Variants of a minibinder against a Listeriaceae HNH endonuclease

The starting design was a helical minibinder of 93 residues that lay against its target, an HNH endonuclease from Listeriaceae, mainly through its first two helices. Nothing was assayed, and all structures and effects on binding were predicted by a model.

Target sequence: MNLNYYNTFILVAEDTRADHGEIPNGKRQNKTVGEIQFELLNGHDYKYTQEEVLFETHMLHKNIPEEARESERAAFFGKSQACMRTSPLGKRYGWGLHFNQDGYVKLVAMDSPEYRNFANQEGLTITRAMKSKR

Starting binder sequence: GEEELEFELMDVLTDEQMELLSLASRMLDLIDKAKGKGIKDKADKKEHRELFREFVKVLEENKNDPSFQAFLRYNPAYEEYGEEFKKVFDEVQ

In silico complex, binder last:
């Protein structure tokens, strides 16, 4: 299954409590999925596709050694993986996600003019981060 | 609080929980593509129906597992979208 989005903007979740782009800070020894994904993307506009973000997050979150990378890649993509509609970035931390026509992703703070521009852009596929709690 | 607990659950998803999220997100992508008009494309209807069958199967197979029940409690999007998915399922039949 192709996990990538193209020419798509993922809005923050309808039930998010965030009102601005927040820097995830779990204050724990081990970084969370949200912290890892933020660090991968912040300052790295359009460097990664969604598939690459998901896989690099897996490598970092599980502390997978580099020598195991290719076997781990095969195992990882051999299982179902949730797209970034489920990411804490859009569910909790106030970050929209813009995927360009080649599938590369950029963080977009919900409180930025750029967020509003993408949210209203004709021809862009608009979707929304999944709700967390009712 | 509850947001911190939800955040921790995302960090420890089982394969079954990940599959449920994957299925839900793929179904929502098809619904969003239809822009609120109901899924009309024949291939998209078929894909949605197949995804929904797998979604129900995962739920049925795991509904009595306490860790899965905890997952559902802190990810209520499935319960909220369940009625919406049921409407689409009934329409496809």
């Amino acid at each position: 299954m192709n996990l990538n989005y193209y020419n798509t903007f993922i809005l923050v979740a309808e039930d998010t409590r965030a009102d601005h782009g927040e820097i995830p800070n779990g204050k724990r020894q081990n970084k969370t999925v949200g912290e890892i994904q933020f660090e991968l993307l912040n300052g790295h506009d359009y460097k990664y596709t969604q598939e690459e973000v998901l896989f690099e997050t897996h490598m970092l979150h599980k502390n997978i050694p580099e020598e195991a990378r290719e076997s781990e890649r095969a195992a990882f993509f051999g299982k179902s993986q949730a797209c970034m509609r489920t990411s804490p970035l859009g569910k909790r931390y106030g970050w929209g996600l813009h995927f360009n026509q080649d599938g590369y992703v950029k963080l977009v703070a919900m409180d930025s003019p750029e967020y509003r521009n993408f949210a209203n852009q004709e021809g862009l596929t608009i979707t929304r981060a999944m709700k967390s709690k009712r | 609080g509850e947001e911190e607990l939800e955040f921790e659950l995302m960090d420890v998803l089982t394969d079954e929980q990940m599959e449920l999220l994957s299925l839900a997100s793929r179904m929502l992508d098809l619904i969003d593509k239809a822009k609120g008009k109901g899924i009309k494309d024949k291939a998209d209807k078929k894909e949605h129906r197949e995804l929904f069958r797998e979604f129900v199967k995962v739920l049925e197979e795991n509904k009595n597992d306490p860790s899965f029940q905890a997952f559902l409690r802190y990810n209520p999007a499935y319960e909220e979208y369940g009625e919406e998915f049921k409407k689409v399922f009934d329409e496809v039949q």

On binder helix 1, glutamates paired with target arginines and lysines, Phe7 rested against target Thr32, Pro88 and Tyr93, and Asp11 hydrogen-bonded to the backbone of target Val33. Helix 2 followed the target loop from Lys79 to Ala82 and presented Asp29 and Asp32 to target Arg85. Each variant was made from, and compared with, the best binder so far, called the working design.

The first variant, Met10Asn with Asp15Tyr and Ser25Met, had much lower predicted affinity. It could not be placed reliably on the target, so its contacts were unknown. Binder Met10 had leaned on target Thr86 and binder Asp15 had formed a salt bridge with target Lys79, so losing nonpolar surface and a complementary charge together may have been costly.

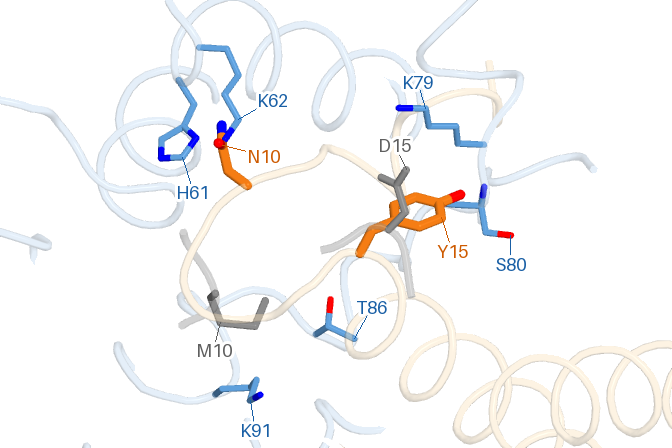
Met10Asn and Asp15Tyr laid onto the earlier pose near target Thr86 and Lys79, with old side chains gray, new ones orange and target residues blue. Only one of the repeated predictions is pictured each time, with dashes for its possible hydrogen bonds; the text counts only contacts that most of the models share.

Glu8Asp with Ser22Thr lowered predicted affinity. The shorter Asp8 lost the salt bridge to target Arg28 and lay against target Pro88, while the hydrogen bond from binder position 22 moved along the target backbone from Gln81 to Ala82. The whole binder shifted, and its Glu2 parted from target Lys133.

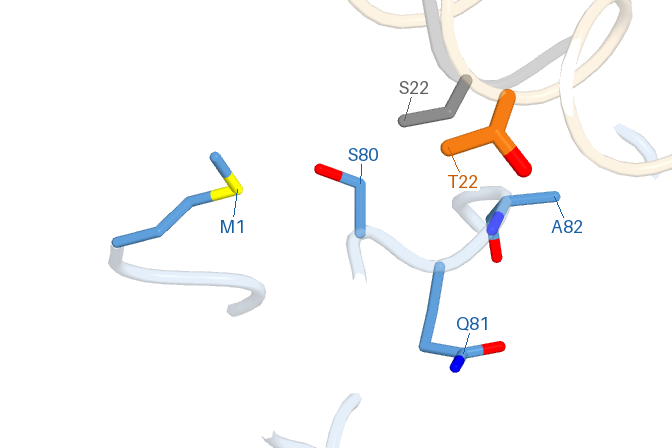
Ser22Thr beside target Ser80, Gln81 and Ala82.

With Met10Asn, Asp11Tyr and Pro76Trp, predicted affinity was far lower. No dependable complex emerged. Binder Asp11 had hydrogen-bonded to target Val33 and His61, and a bulky ring may fit poorly there, although either other mutation could have been responsible.

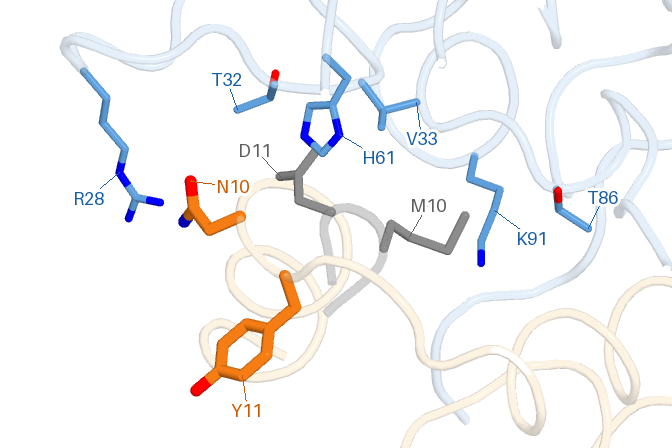
Asp11Tyr and Met10Asn laid onto the earlier pose near target Val33, His61 and Thr86.

Combining Ser22Leu, Pro76Asp and Ala77Phe also gave much lower predicted affinity, and left the binding mode uncertain. A leucine side chain cannot replace the hydrogen bond from binder Ser22 to the backbone of target Gln81, and the other mutations may have disturbed packing around target Met130 and Lys133.

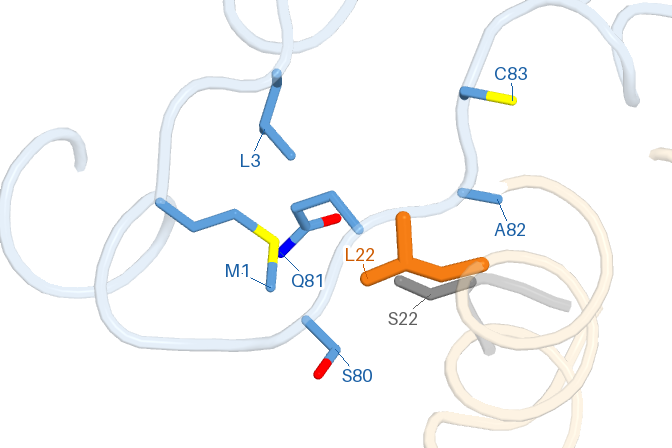
Ser22Leu near target Ser80, Gln81, Ala82 and Cys83.

Phe7Glu, Met18Gln and Ser25Thr together gave higher predicted affinity and entered the working design. Glu7 still lay against target Pro88 and Tyr93, but added hydrogen bonds to target Thr32 and Tyr93 and a salt bridge to target Arg92. A carboxylate plausibly suits this rim of hydroxyls and positive charge better than a phenyl ring. Thr25, with its extra methyl group, settled against target Cys83, Arg85 and Met130, which serine had only grazed. Gln18 exchanged packing for a hydrogen bond to the backbone of target Ala82. The individual contributions could not be separated.

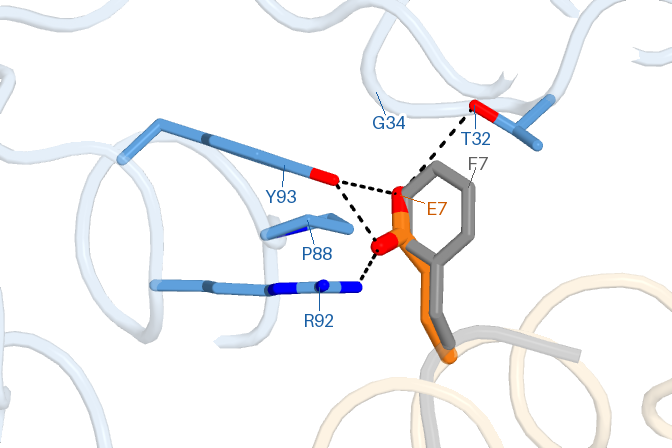
Phe7Glu among target Thr32, Pro88, Arg92 and Tyr93.

On this background, Glu2Leu, Leu21Ala and Leu28Arg made predicted affinity much lower. The model found no convincing placement. Alanine would give up much of the contact that binder Leu21 made with target Ala82 and Thr86, and Arg28 on the binder would bring a like charge near target Arg85. Either could have contributed.

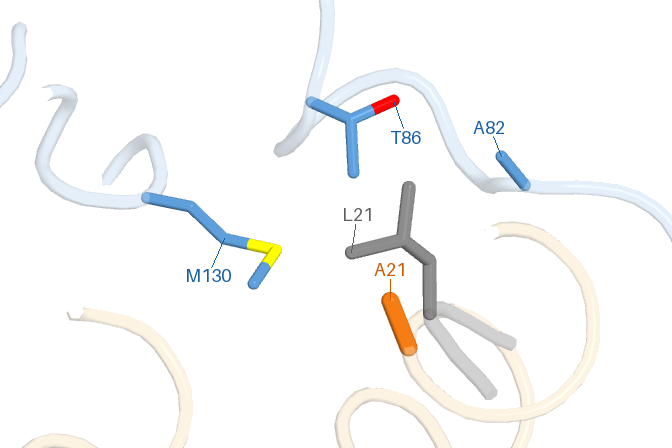
Leu21Ala facing target Ala82, Thr86 and Met130.

Predicted affinity was far lower for Asp11Pro with Asp32Leu, and the pose was unresolved. Proline may have distorted helix 1 where it met target Val33. Leucine, meanwhile, cannot reproduce the salt bridge and hydrogen bond that binder Asp32 had made with target Arg85 and Thr127.

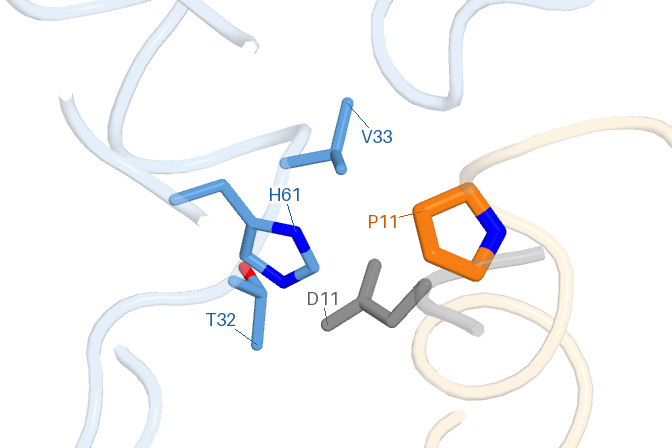
Asp11Pro next to target Thr32, Val33 and His61.

The variant carrying Glu7Pro, Leu28Tyr and Arg73Lys had much lower predicted affinity. Pro7 made no lasting contact, giving up the polar network with target Thr32, Arg92 and Tyr93, and binder Glu3 also lost its salt bridge to that arginine. Binder positions 28 and 73 were marginal contacts before and after, so proline, which lacks the amide hydrogen used in helical bonding, was the likeliest cause.

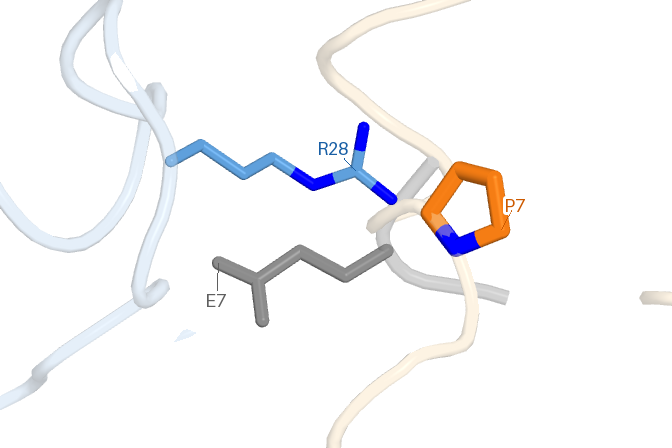
Glu7Pro near target Arg28, with the old binder laid onto the new pose.

Asp11His, Gln18Arg and Thr25Tyr lowered predicted affinity sharply. All three put larger side chains at contact positions, and no trustworthy pose resulted. Crowding was one possible reason, particularly where binder Thr25 had fitted against target Cys83, Arg85 and Met130.

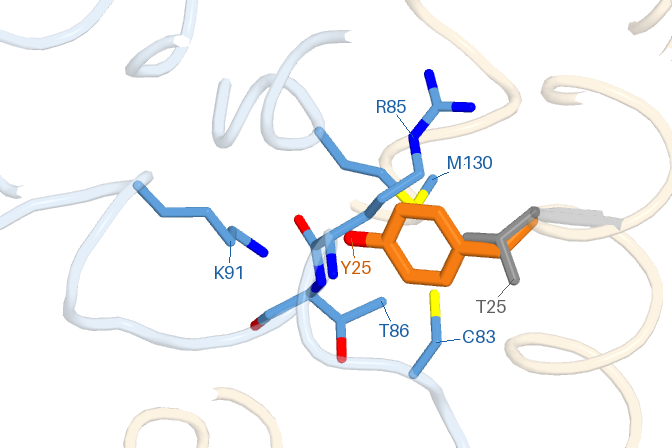
Thr25Tyr laid onto the earlier pose near target Cys83, Arg85 and Met130.

Val12Asn with the reversion Gln18Met gave higher predicted affinity, and both were carried forward. Met18 again covered target Gln81 and Ala82, while Asn12 only brushed target His61 and Lys62. Binder Ser22 and Glu3 regained their links to target Gln81 and Arg17, respectively, though binder Glu7 and Asp11 lost some contacts. The result suggested that packing suits this target loop, and that the earlier gain had not depended on Gln18.

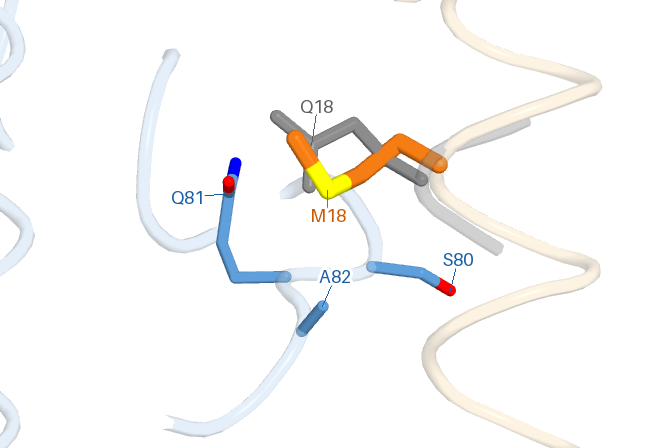
Gln18Met against target Ser80, Gln81 and Ala82.

For Asp11Thr with Pro76Ala, predicted affinity was lower. Thr11 kept the hydrogen bond to the backbone of target Val33 and added contact with target Thr32 and His61, while Ala76 touched target Ser132 in place of Lys133. Binder Glu3 lost its pairing with target Arg17, but overall the contacts did not clearly explain the decline.

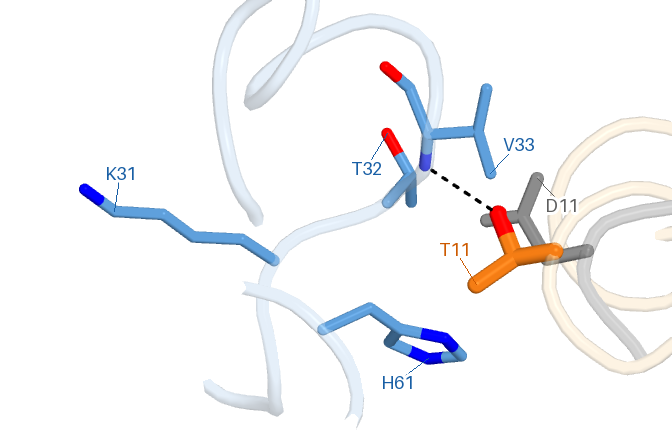
Asp11Thr beside target Thr32, Val33 and His61.

Met10Tyr, Ala77Ile and Tyr78Met produced much higher predicted affinity, and this variant became the working design. Met10 had by then only skimmed target Lys91, whereas Tyr10 lay against target Val33, Thr86, Ser87 and Pro88 and hydrogen-bonded to that threonine. A broad ring tipped with a hydroxyl appears well matched to this partly nonpolar, partly polar patch. Ile77 had less contact with target Met130 than alanine had, and binder position 78 stayed out of the interface. The contacts thus pointed to Tyr10, although it was never tested alone.

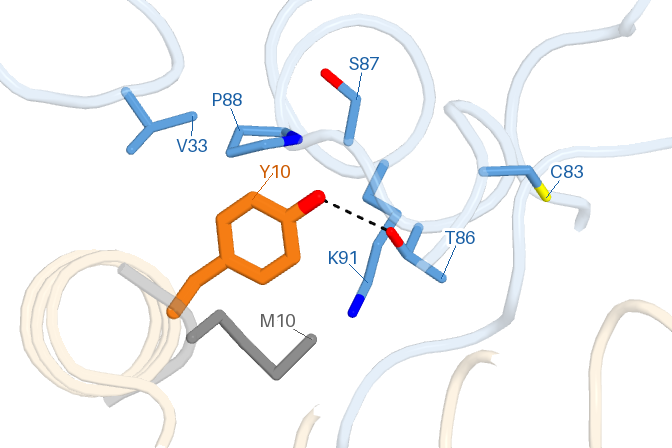
Met10Tyr among target Val33, Thr86, Ser87 and Pro88.

Predicted affinity was lower after Glu2Trp, Tyr10Asn and Tyr81Met. The small Asn10 left the tyrosine's patch uncovered and scarcely reached target Lys91. Trp2 touched target Lys133 without the former salt bridge, and Met81 lost both the packing against target Met130 and the hydrogen bond to the backbone of target Lys131. Each mutation removed an interaction, so the cost may have been shared.

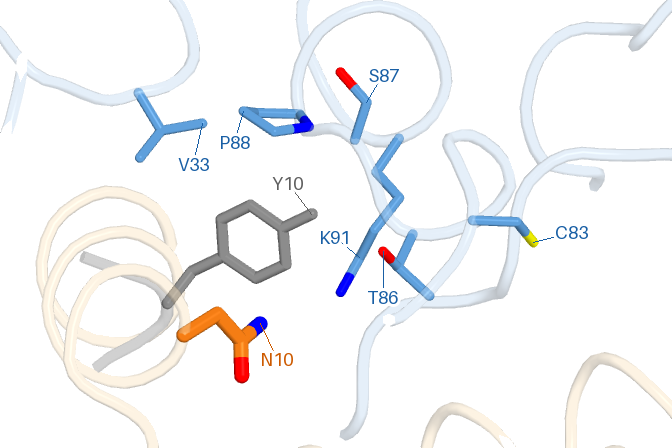
Tyr10Asn near target Val33, Thr86, Pro88 and Lys91.

Glu3Gln, Glu19His and Asp29Tyr resulted in far lower predicted affinity. The neutral Gln3 and Tyr29 lost salt bridges to target Arg92 and Arg85, respectively. New hydrogen bonds joined His19 to target Ser80 and Tyr29 to the backbone of target Tyr6, but the binder moved and its Tyr10 lost the bond to target Thr86. The new contacts apparently did not compensate.

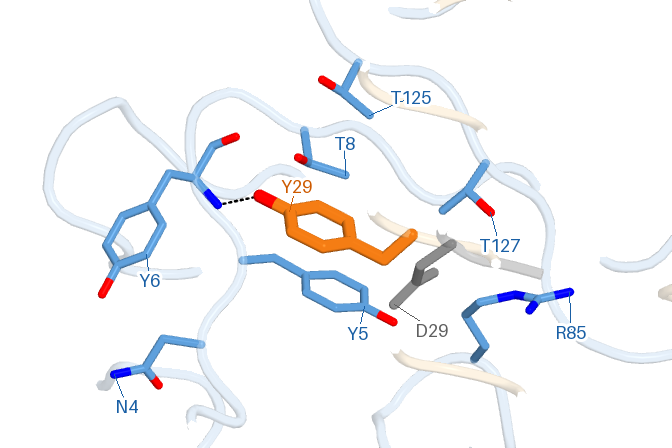
Asp29Tyr near target Tyr5, Tyr6, Thr8 and Arg85.

With Glu3Asp, Asp11Gln and Ala24Ile, predicted affinity was again much lower. Asp3 paired with target Arg17 instead of Arg92, Gln11 still bonded to the backbone of target Val33, and Ile24 remained peripheral. Binder Tyr10 gained a hydrogen bond to target Lys91 but lost the one to target Thr86, along with its contact with target Val33. A less favorable seating of helix 1 was plausible, though the contacts hardly accounted for so large a drop.

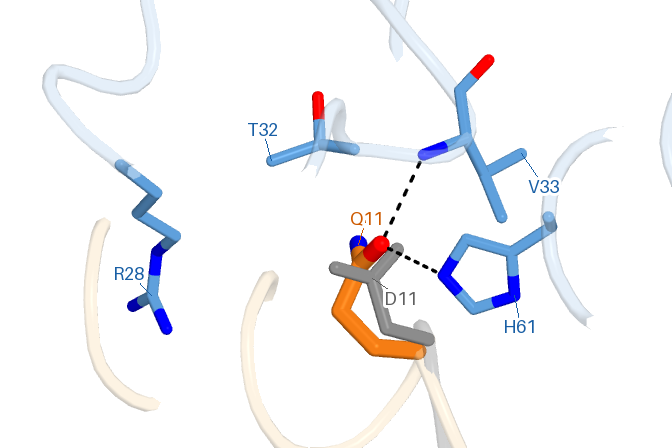
Asp11Gln alongside target Thr32, Val33 and His61.

Asp11Val, combined with the reversions Glu7Phe and Thr25Ser, gave far lower predicted affinity. No well-defined complex was obtained. Helix 1 had lost the carboxylates facing target Thr32, Val33 and Arg92, and binder position 25 the methyl group near target Cys83 and Met130, any of which may have mattered.

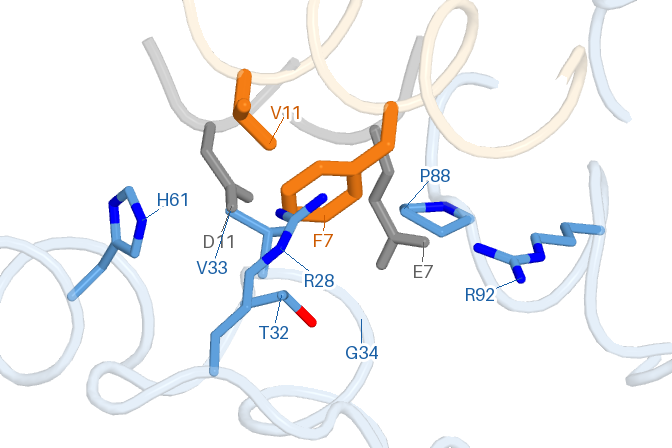
Asp11Val and Glu7Phe near target Thr32, Val33, His61 and Arg92.

The best design overall was the one formed by adding Met10Tyr, Ala77Ile and Tyr78Met to the retained Phe7Glu, Val12Asn and Ser25Thr. Its predicted affinity was much higher than that of the start, and its interface was modelled with confidence.

Final binder sequence: GEEELEEELYDNLTDEQMELLSLATRMLDLIDKAKGKGIKDKADKKEHRELFREFVKVLEENKNDPSFQAFLRYNPIMEEYGEEFKKVFDEVQ

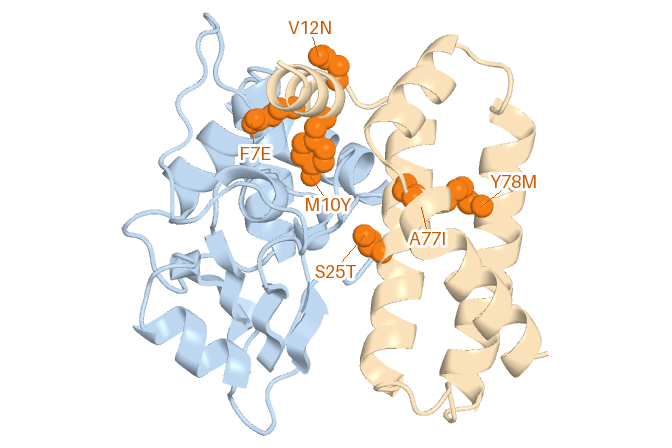
The final complex, with the target pale blue, the binder pale orange and side chains that differ from the start as orange spheres.

Against this target, the predictions favored an acidic helix 1 with an aromatic anchor. Binder Glu3, Glu4 and Glu7 gathered around target Arg92, binder Glu2 and Glu6 paired with target Lys133 and Lys91, and binder Tyr10 covered the patch at target Val33, Thr86 and Pro88. Aspartate appeared preferable at binder position 11, since every variant replacing it fared worse, though always with other mutations present. On helix 2, the favored arrangement placed nonpolar Met18 and Leu21 over target Ala82, small hydroxyl-bearing Ser22 and Thr25 along the same loop, and acidic Asp29 and Asp32 at target Arg85. Binder Pro76, Glu80 and Tyr81 held the target stretch from Met130 to Lys133. With the caution that all mutations were assessed in groups, the predictions disfavored proline within helix 1, asparagine at binder position 10, bulky side chains at binder positions 22 and 25, and removal of the acids that face the target's arginines and lysines.